The starting design was an antibody Fv set against a largely helical face of its target, a DUF3168 domain-containing protein from Veillonellaceae. All structures and binding effects described here were computed, not measured.

Target sequence: MKIKTIPFNAVQKAFYKLLSEGQTAPVYDRIPAGDEEMPYIWLGEFHGVPVEDNKTHTVHRISQQIDIWSNQPGKKEVNEILNDVATLVRHYQLPLEGFKQVGDAHISLYQAIGERYEDKTSAYHGIMMIEYTIEEID

Starting design: VH: QVQLQQSGPRLVRPSQTLSLTCAISGDSISENIAHWNWIRQSPSRGLEWLGYTRYLYDWRNDYAVSVKSRITVNPDTSRNQFTLQLNSVTPEDTALYYCARHEPLEKREYWGQGTLVTVSS VL: QSALTQPASVSGSPGQSITISCTGTSSDVGKNYSVSWYQQHPDKAPKVLLYYDDERASGVSSRFSGSKSGNTASLTISGLQAEDQADYHCSSKGRDERGVFGGGTKLTVL

A model of the two together, with the target as the first chain:
Amino acid sequence: MKIKTIPFNAVQKAFYKLLSEGQTAPVYDRIPAGDEEMPYIWLGEFHGVPVEDNKTHTVHRISQQIDIWSNQPGKKEVNEILNDVATLVRHYQLPLEGFKQVGDAHISLYQAIGERYEDKTSAYHGIMMIEYTIEEID
Amino acid sequence: QVQLQQSGPRLVRPSQTLSLTCAISGDSISENIAHWNWIRQSPSRGLEWLGYTRYLYDWRNDYAVSVKSRITVNPDTSRNQFTLQLNSVTPEDTALYYCARHEPLEKREYWGQGTLVTVSS
Amino acid sequence: QSALTQPASVSGSPGQSITISCTGTSSDVGKNYSVSWYQQHPDKAPKVLLYYDDERASGVSSRFSGSKSGNTASLTISGLQAEDQADYHCSSKGRDERGVFGGGTKLTVL
Repeated sequence: MKIKTIPFNAVQKAFYKLLSEGQTAPVYDRIPAGDEEMPYIWLGEFHGVPVEDNKTHTVHRISQQIDIWSNQPGKKEVNEILNDVATLVRHYQLPLEGFKQVGDAHISLYQAIGERYEDKTSAYHGIMMIEYTIEEID
Repeated sequence: QVQLQQSGPRLVRPSQTLSLTCAISGDSISENIAHWNWIRQSPSRGLEWLGYTRYLYDWRNDYAVSVKSRITVNPDTSRNQFTLQLNSVTPEDTALYYCARHEPLEKREYWGQGTLVTVSS
Repeated sequence: QSALTQPASVSGSPGQSITISCTGTSSDVGKNYSVSWYQQHPDKAPKVLLYYDDERASGVSSRFSGSKSGNTASLTISGLQAEDQADYHCSSKGRDERGVFGGGTKLTVL
């Protein structure tokens, strides 16, 4: 009735374009195999719900998780990539096909978590949750 | 209206440093998040991206692996320009050098006119 | 010694369509990576035609189109015109390098 398409591919493609063009860490849209060379960004879980609107357009509220992995000693690299992502989503509208972004990106969570393994190696995991309101266009 | 104007010497001796300048008009190097690139072209290797500088919340550089140990790209905000320095050149660095501007997600690029640099004794 | 493989030359007659290929690997041309196409006339800087495999740059004629299948990207020029005679380059923002170029293709319009 109100939903013409679900925005999964449009949002994934848009994030891939934005992050791949705006910063240097490789971006993956699939679950990493476990042997990916760090650093990298993984486009994690996506959530979306349609919102009641006028008769002409459906609005969606969406949330995209961004996962960042770094194997450098300390948090500097993962923090730099988190800052790159935050700056890019604040500066640019998502380049969506078939939809348009309404208002600004809202970062609802950011953190960096360190892990130390049995062989004394370490890795840092950055997590960011980014929320948008997007509208279908015809 | 964005224009990139290149300058620098056309002949450089082996083992010296190649230095080129790209002056920008119609845009500000520090007021956007554009990537300020150097690319070169030779008959044997074609087009090669060398590296860029960009300002996002600080100045960052990224360089091609093949030249990473010898290259520096520096912004000069007071003169609205950026420079290429390539150390320890050899005749294999002989090429036509271009500077170029690309802003992420824009469907437009701006290129300088090119500077042919010869590395020879 | 380009990482991406293009034919050295192609030719066509005015009004015909031609396709130029650009073959790489799953880590530079494959599904998750973007390919750009450039046109270069003699003594001129390259001019971008396409971004992100198939999206035309500003001001580029709809006669230029792009596609990608597997690890091969393609530039198609329909309705060839004399002014299309130029060198054509593909590039990718691969996994490990922001800029990898093909060796270039010389298009001759007969």

Binder residues are marked HC (heavy chain) or LC (light chain) and numbered sequentially along each chain. CDR-H2 sat over the helix bearing target Asp84, while CDR-H3 reached between target Leu18 and Tyr92. The LC loops covered target Tyr16 and Lys17 and extended to target Glu37. Each trial mutated the best design so far, called the template.

## Trial 1: HC L56K+Y57T

HC L56K+Y57T ranked far worse than the starting design. In the template, HC Leu56 lay against target Asp84, Thr87 and Leu88, and HC Tyr57 hydrogen-bonded to target Asp84 and the Glu80 backbone. The variant could not be placed reliably. A charge on a partly nonpolar patch, the loss of the aromatic ring, or both may have been responsible.

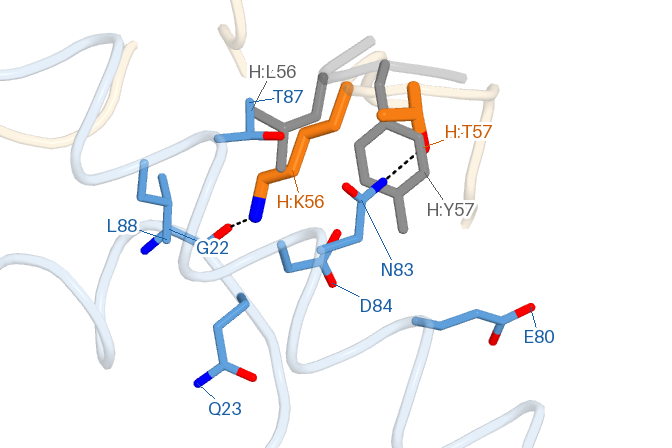
HC L56K+Y57T near target Glu80, Asp84, Thr87 and Leu88, with old side chains gray, new ones orange and target residues blue. Each close-up shows one of several predicted models, with close polar atoms joined by dashes; only those that persist from model to model count as bonds in the text.

## Trial 2: HC P104F+L105K

Computed binding fell sharply with HC P104F+L105K. HC Pro104 had rested on target Glu21, Gly22 and Tyr92, and HC Leu105 among target Lys17, Leu18, Tyr92 and Pro95. No dependable pose emerged, but this snug site may tolerate added bulk or charge poorly.

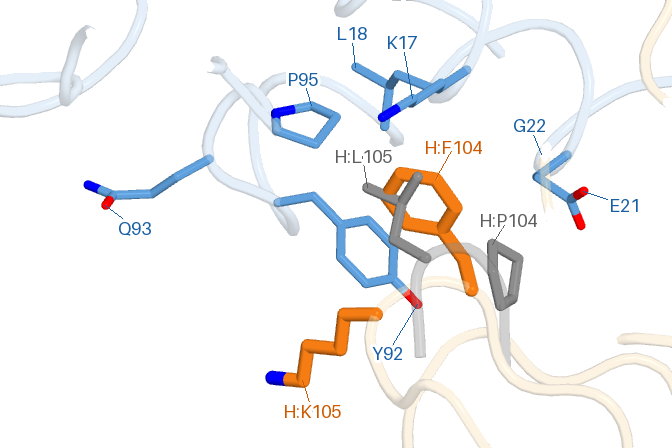
HC P104F+L105K with target Leu18, Glu21, Tyr92 and Pro95.

## Trial 3: HC L105G

HC L105G alone gave a large predicted loss. Glycine removed the side chain that had reached target Leu18 and Pro95, and the binding mode became uncertain. The leucine probably serves as a hydrophobic anchor, though glycine could also have loosened the loop.

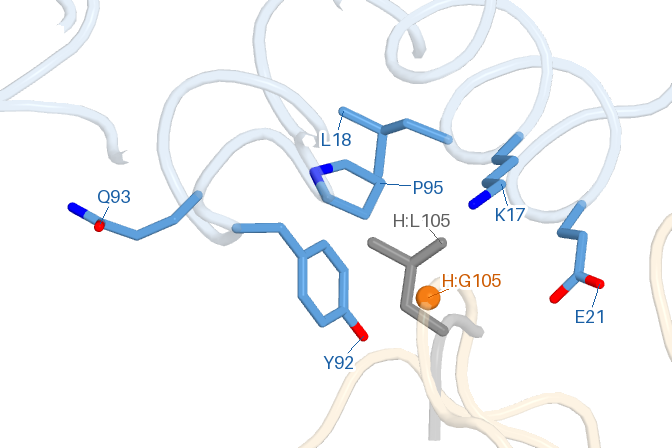
HC L105G with target Lys17, Leu18, Tyr92 and Pro95.

## Trial 4: LC S34L

LC S34L was predicted to boost binding. The serine in CDR-L1 had made no lasting contact, whereas leucine reached target Tyr16 and Lys17. An aromatic ring and a lysine's hydrocarbon stem both offer nonpolar surface, which plausibly explains the gain. LC Tyr52 also acquired a hydrogen bond to target Glu21. This variant became the template.

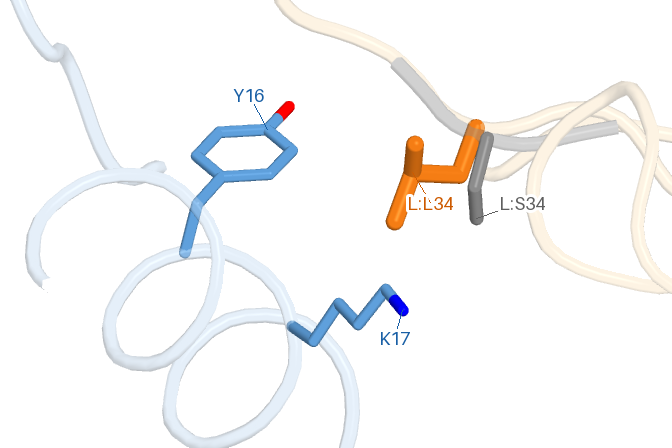
LC S34L beside target Tyr16 and Lys17.

## Trial 5: HC R60H+H102F

With HC R60H+H102F, the modelled interaction became much weaker. In the template, HC Arg60 formed a salt bridge with target Asp84, and HC His102 hydrogen-bonded to target Glu21. The variant had no trustworthy pose, but a short, mostly neutral histidine would replace arginine poorly, and a phenylalanine ring cannot supply that hydrogen bond.

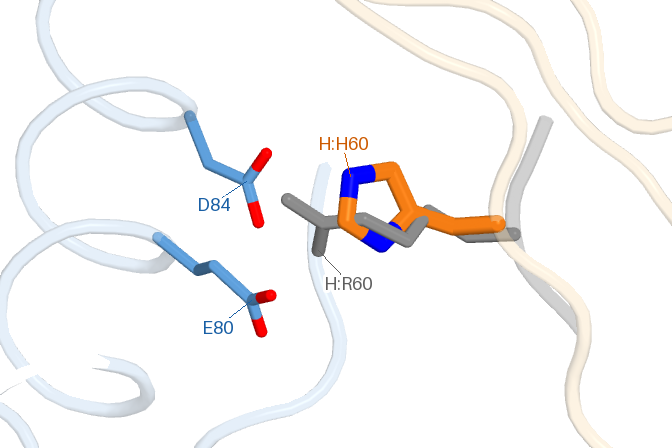
HC R60H beside target Glu80 and Asp84.

## Trial 6: LC Y52E+R95Y

LC Y52E+R95Y ranked far below the template. LC Tyr52 had hydrogen-bonded to target Glu21, while LC Arg95 had bonded to target Tyr28 and paired with Glu36. The new contacts could not be assigned confidently. Adding an acid and removing a positive charge might each be costly near these target glutamates.

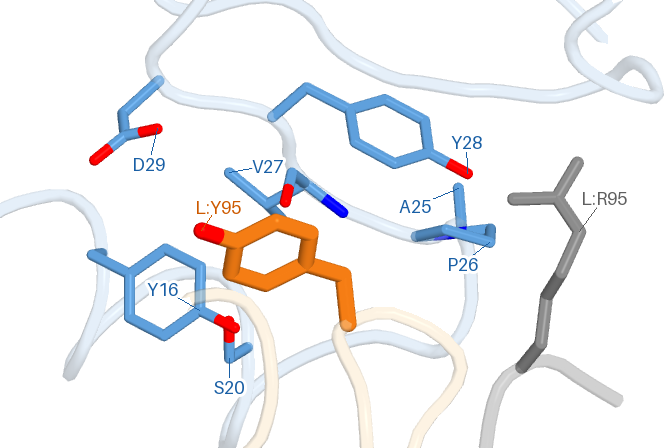
LC R95Y, laid onto the template's pose, with target Pro26, Tyr28 and Asp29.

## Trial 7: HC L56M + LC G94T

Computed binding went up with HC L56M + LC G94T. In the template, HC Leu56 touched target Asp84 and Thr87; the longer, flexible methionine also reached Leu88. LC position 94 made no stable contact before or after.

Elsewhere, HC Glu103 settled against target Tyr92, LC Asn32 shifted its packing from target Tyr16 to Tyr28, and HC Tyr57 lost its bond to the target Glu80 backbone and its packing against Asp84. Methionine may have fitted better, but an indirect effect of threonine could not be excluded. Both mutations joined LC S34L in the template.

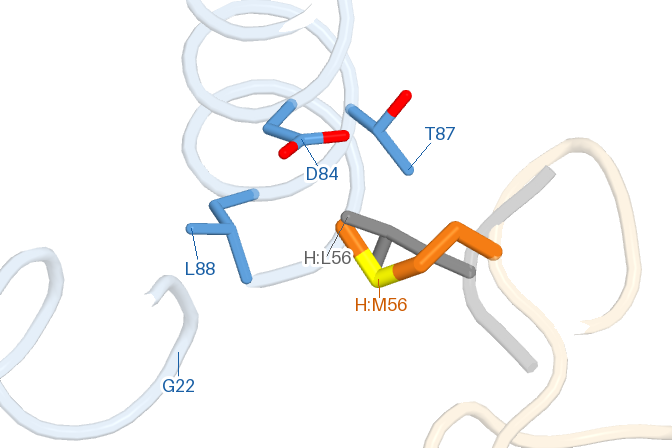
HC L56M with target Asp84, Thr87 and Leu88.

## Trial 8: HC E106K

HC E106K was predicted to diminish binding greatly. The glutamate had no regular partner on the target. Lysine leaned on target Tyr92, while HC Glu103 and HC Pro104 lost their contacts with that residue. New contacts to target Glu21 from HC Leu105 and LC Lys93 evidently did not compensate. The charge reversal may have unsettled CDR-H3.

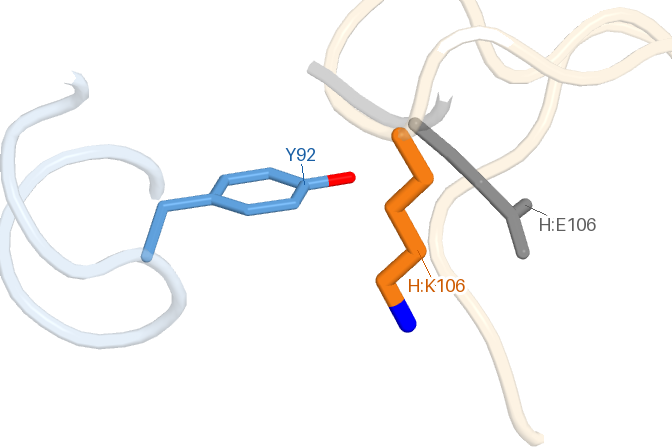
HC E106K beside target Tyr92.

## Trial 9: LC R98W

LC R98W left computed binding essentially unchanged. Arginine had hydrogen-bonded to the backbone of target Ser20 and Gln23, whereas tryptophan only grazed Glu21. New bonds from HC Arg54 and HC Tyr57 to the target backbone may have offset the loss. The template kept its arginine.

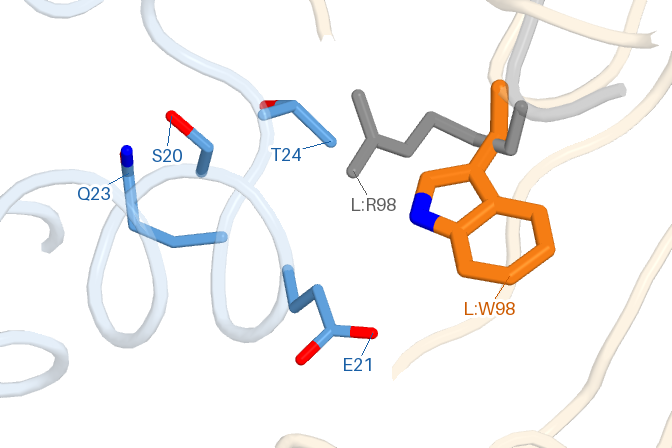
LC R98W with target Ser20, Glu21, Gln23 and Thr24.

## Trial 10: HC E106K + LC R98W

The combination HC E106K + LC R98W ranked worse than the template. LC Trp98 rested against target Glu21, and LC Lys93 took over the arginine's backbone bonds. HC Lys106 made no persistent contact this time, so the contacts did not readily explain the loss. Since tryptophan alone had been neutral, the charge reversal was the likelier cause.

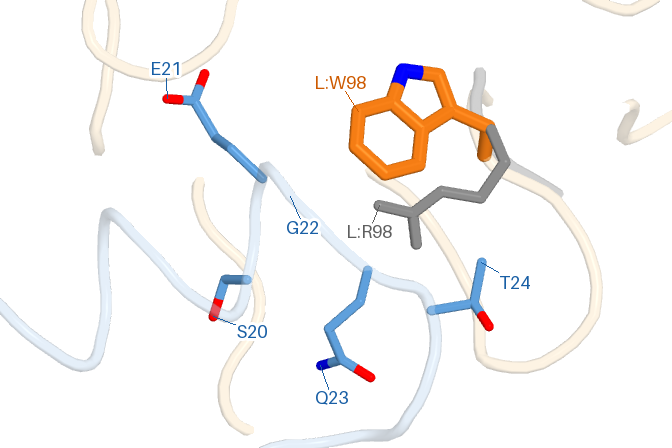
LC R98W with target residues Ser20 through Thr24.

## Trial 11: HC R60Y+H102N

A large predicted loss followed HC R60Y+H102N. Neither new residue engaged the target, so the HC Arg60 salt bridge to target Asp84 and the HC His102 bond to target Glu21 both disappeared. HC Arg54 paired with target Asp84 instead, apparently an insufficient substitute. LC Glu55 also lost a salt bridge to target Lys13.

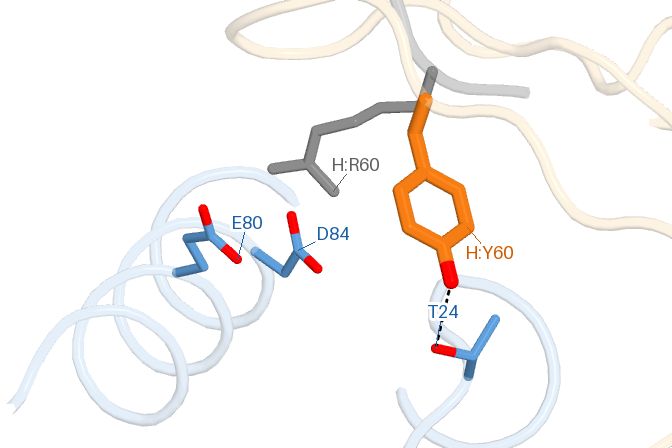
HC R60Y with target Thr24, Glu80 and Asp84.

## Trial 12: LC K31Y+R98N

LC K31Y+R98N ranked about level with the template and was not kept. LC position 31 traded a backbone hydrogen bond to target Tyr16 for a glancing contact with target Arg30. LC Asn98 lost the arginine's bonds and merely brushed target Thr24. HC contacts gained with target Glu80, Asp84 and Leu88 may have balanced these losses.

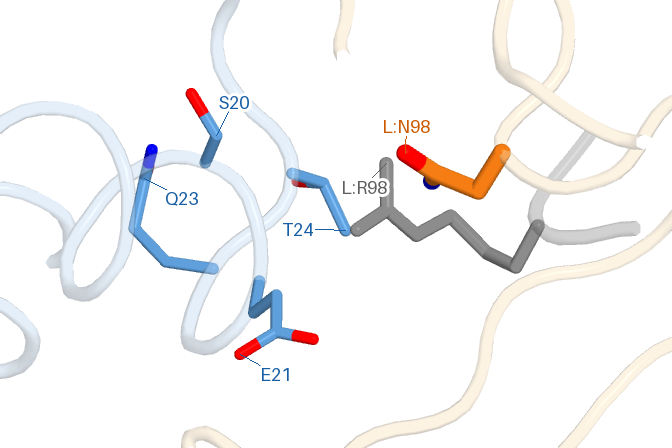
LC R98N with target Ser20, Glu21, Gln23 and Thr24.

## Trial 13: HC R60N+H102N

HC R60N+H102N sent computed binding steeply down. Both positions again lost their target partners, and HC Leu105 and LC Tyr52 also lost hydrogen bonds to target Glu21. Salt bridges formed from HC Arg54 to target Asp84 and from LC Lys93 to target Glu21, but seemingly could not replace the original network.

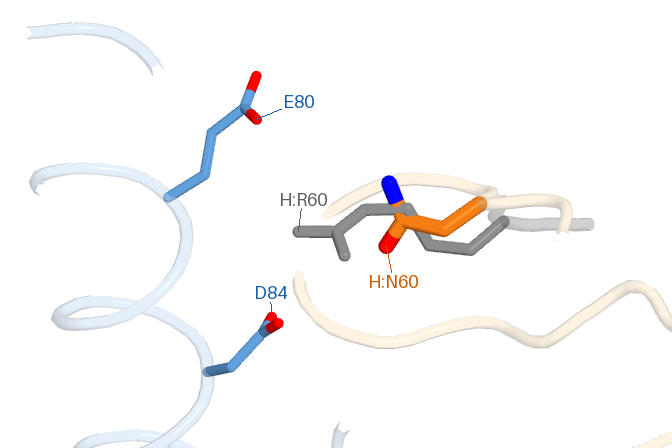
HC R60N beside target Glu80 and Asp84.

## Trial 14: HC R60Y

On its own, HC R60Y weakened the modelled interaction. Tyrosine only skimmed target Glu80 and Asp84 and could not form the salt bridge, suggesting that this acidic patch prefers a positive partner. The loss was smaller than in trial 11, implying that HC H102N had added a cost of its own there.

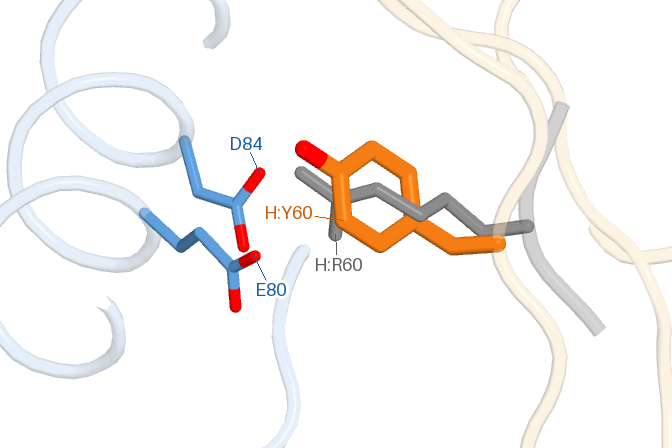
HC R60Y beside target Glu80 and Asp84.

## The final design

The best design was the trial 7 variant, carrying HC L56M + LC S34L + LC G94T. It ranked far better than the start, and its interface was predicted with moderate confidence.

Final design: VH: QVQLQQSGPRLVRPSQTLSLTCAISGDSISENIAHWNWIRQSPSRGLEWLGYTRYMYDWRNDYAVSVKSRITVNPDTSRNQFTLQLNSVTPEDTALYYCARHEPLEKREYWGQGTLVTVSS VL: QSALTQPASVSGSPGQSITISCTGTSSDVGKNYLVSWYQQHPDKAPKVLLYYDDERASGVSSRFSGSKSGNTASLTISGLQAEDQADYHCSSKTRDERGVFGGGTKLTVL

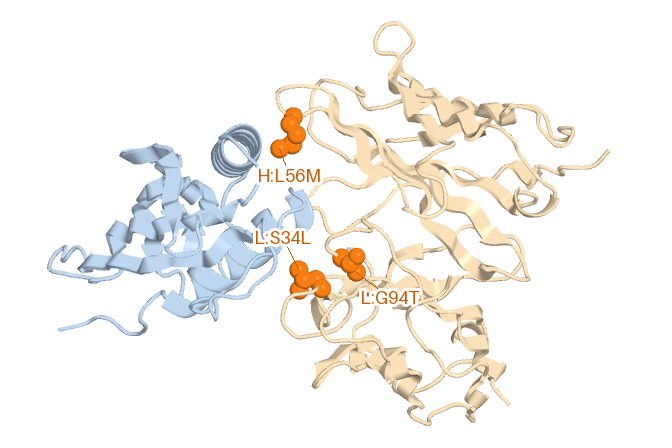
The final complex, with the target pale blue, the binder pale orange and side chains that differ from the start as orange spheres.

Against this target, the predictions favor a hydrophobic center flanked by matched polar groups. They favor leucine at HC 105, against target Leu18, Tyr92 and Pro95, and leucine over serine at LC 34, beside target Tyr16. Target Asp84 and Glu21 were best served by arginine at HC 60 and a hydrogen-bonding histidine at HC 102, respectively. HC Met56 and LC Thr94 are supported only as a pair.

The predictions also favor retaining HC Tyr57, HC Pro104, LC Tyr52 and LC Arg95, although each was changed only alongside another residue. LC position 98 appears tolerant. They argue against stripping or charging the HC 105 anchor, removing the partners of the target's acids, or placing lysine at HC 106, where the glutamate seemed to matter even without a steady target contact.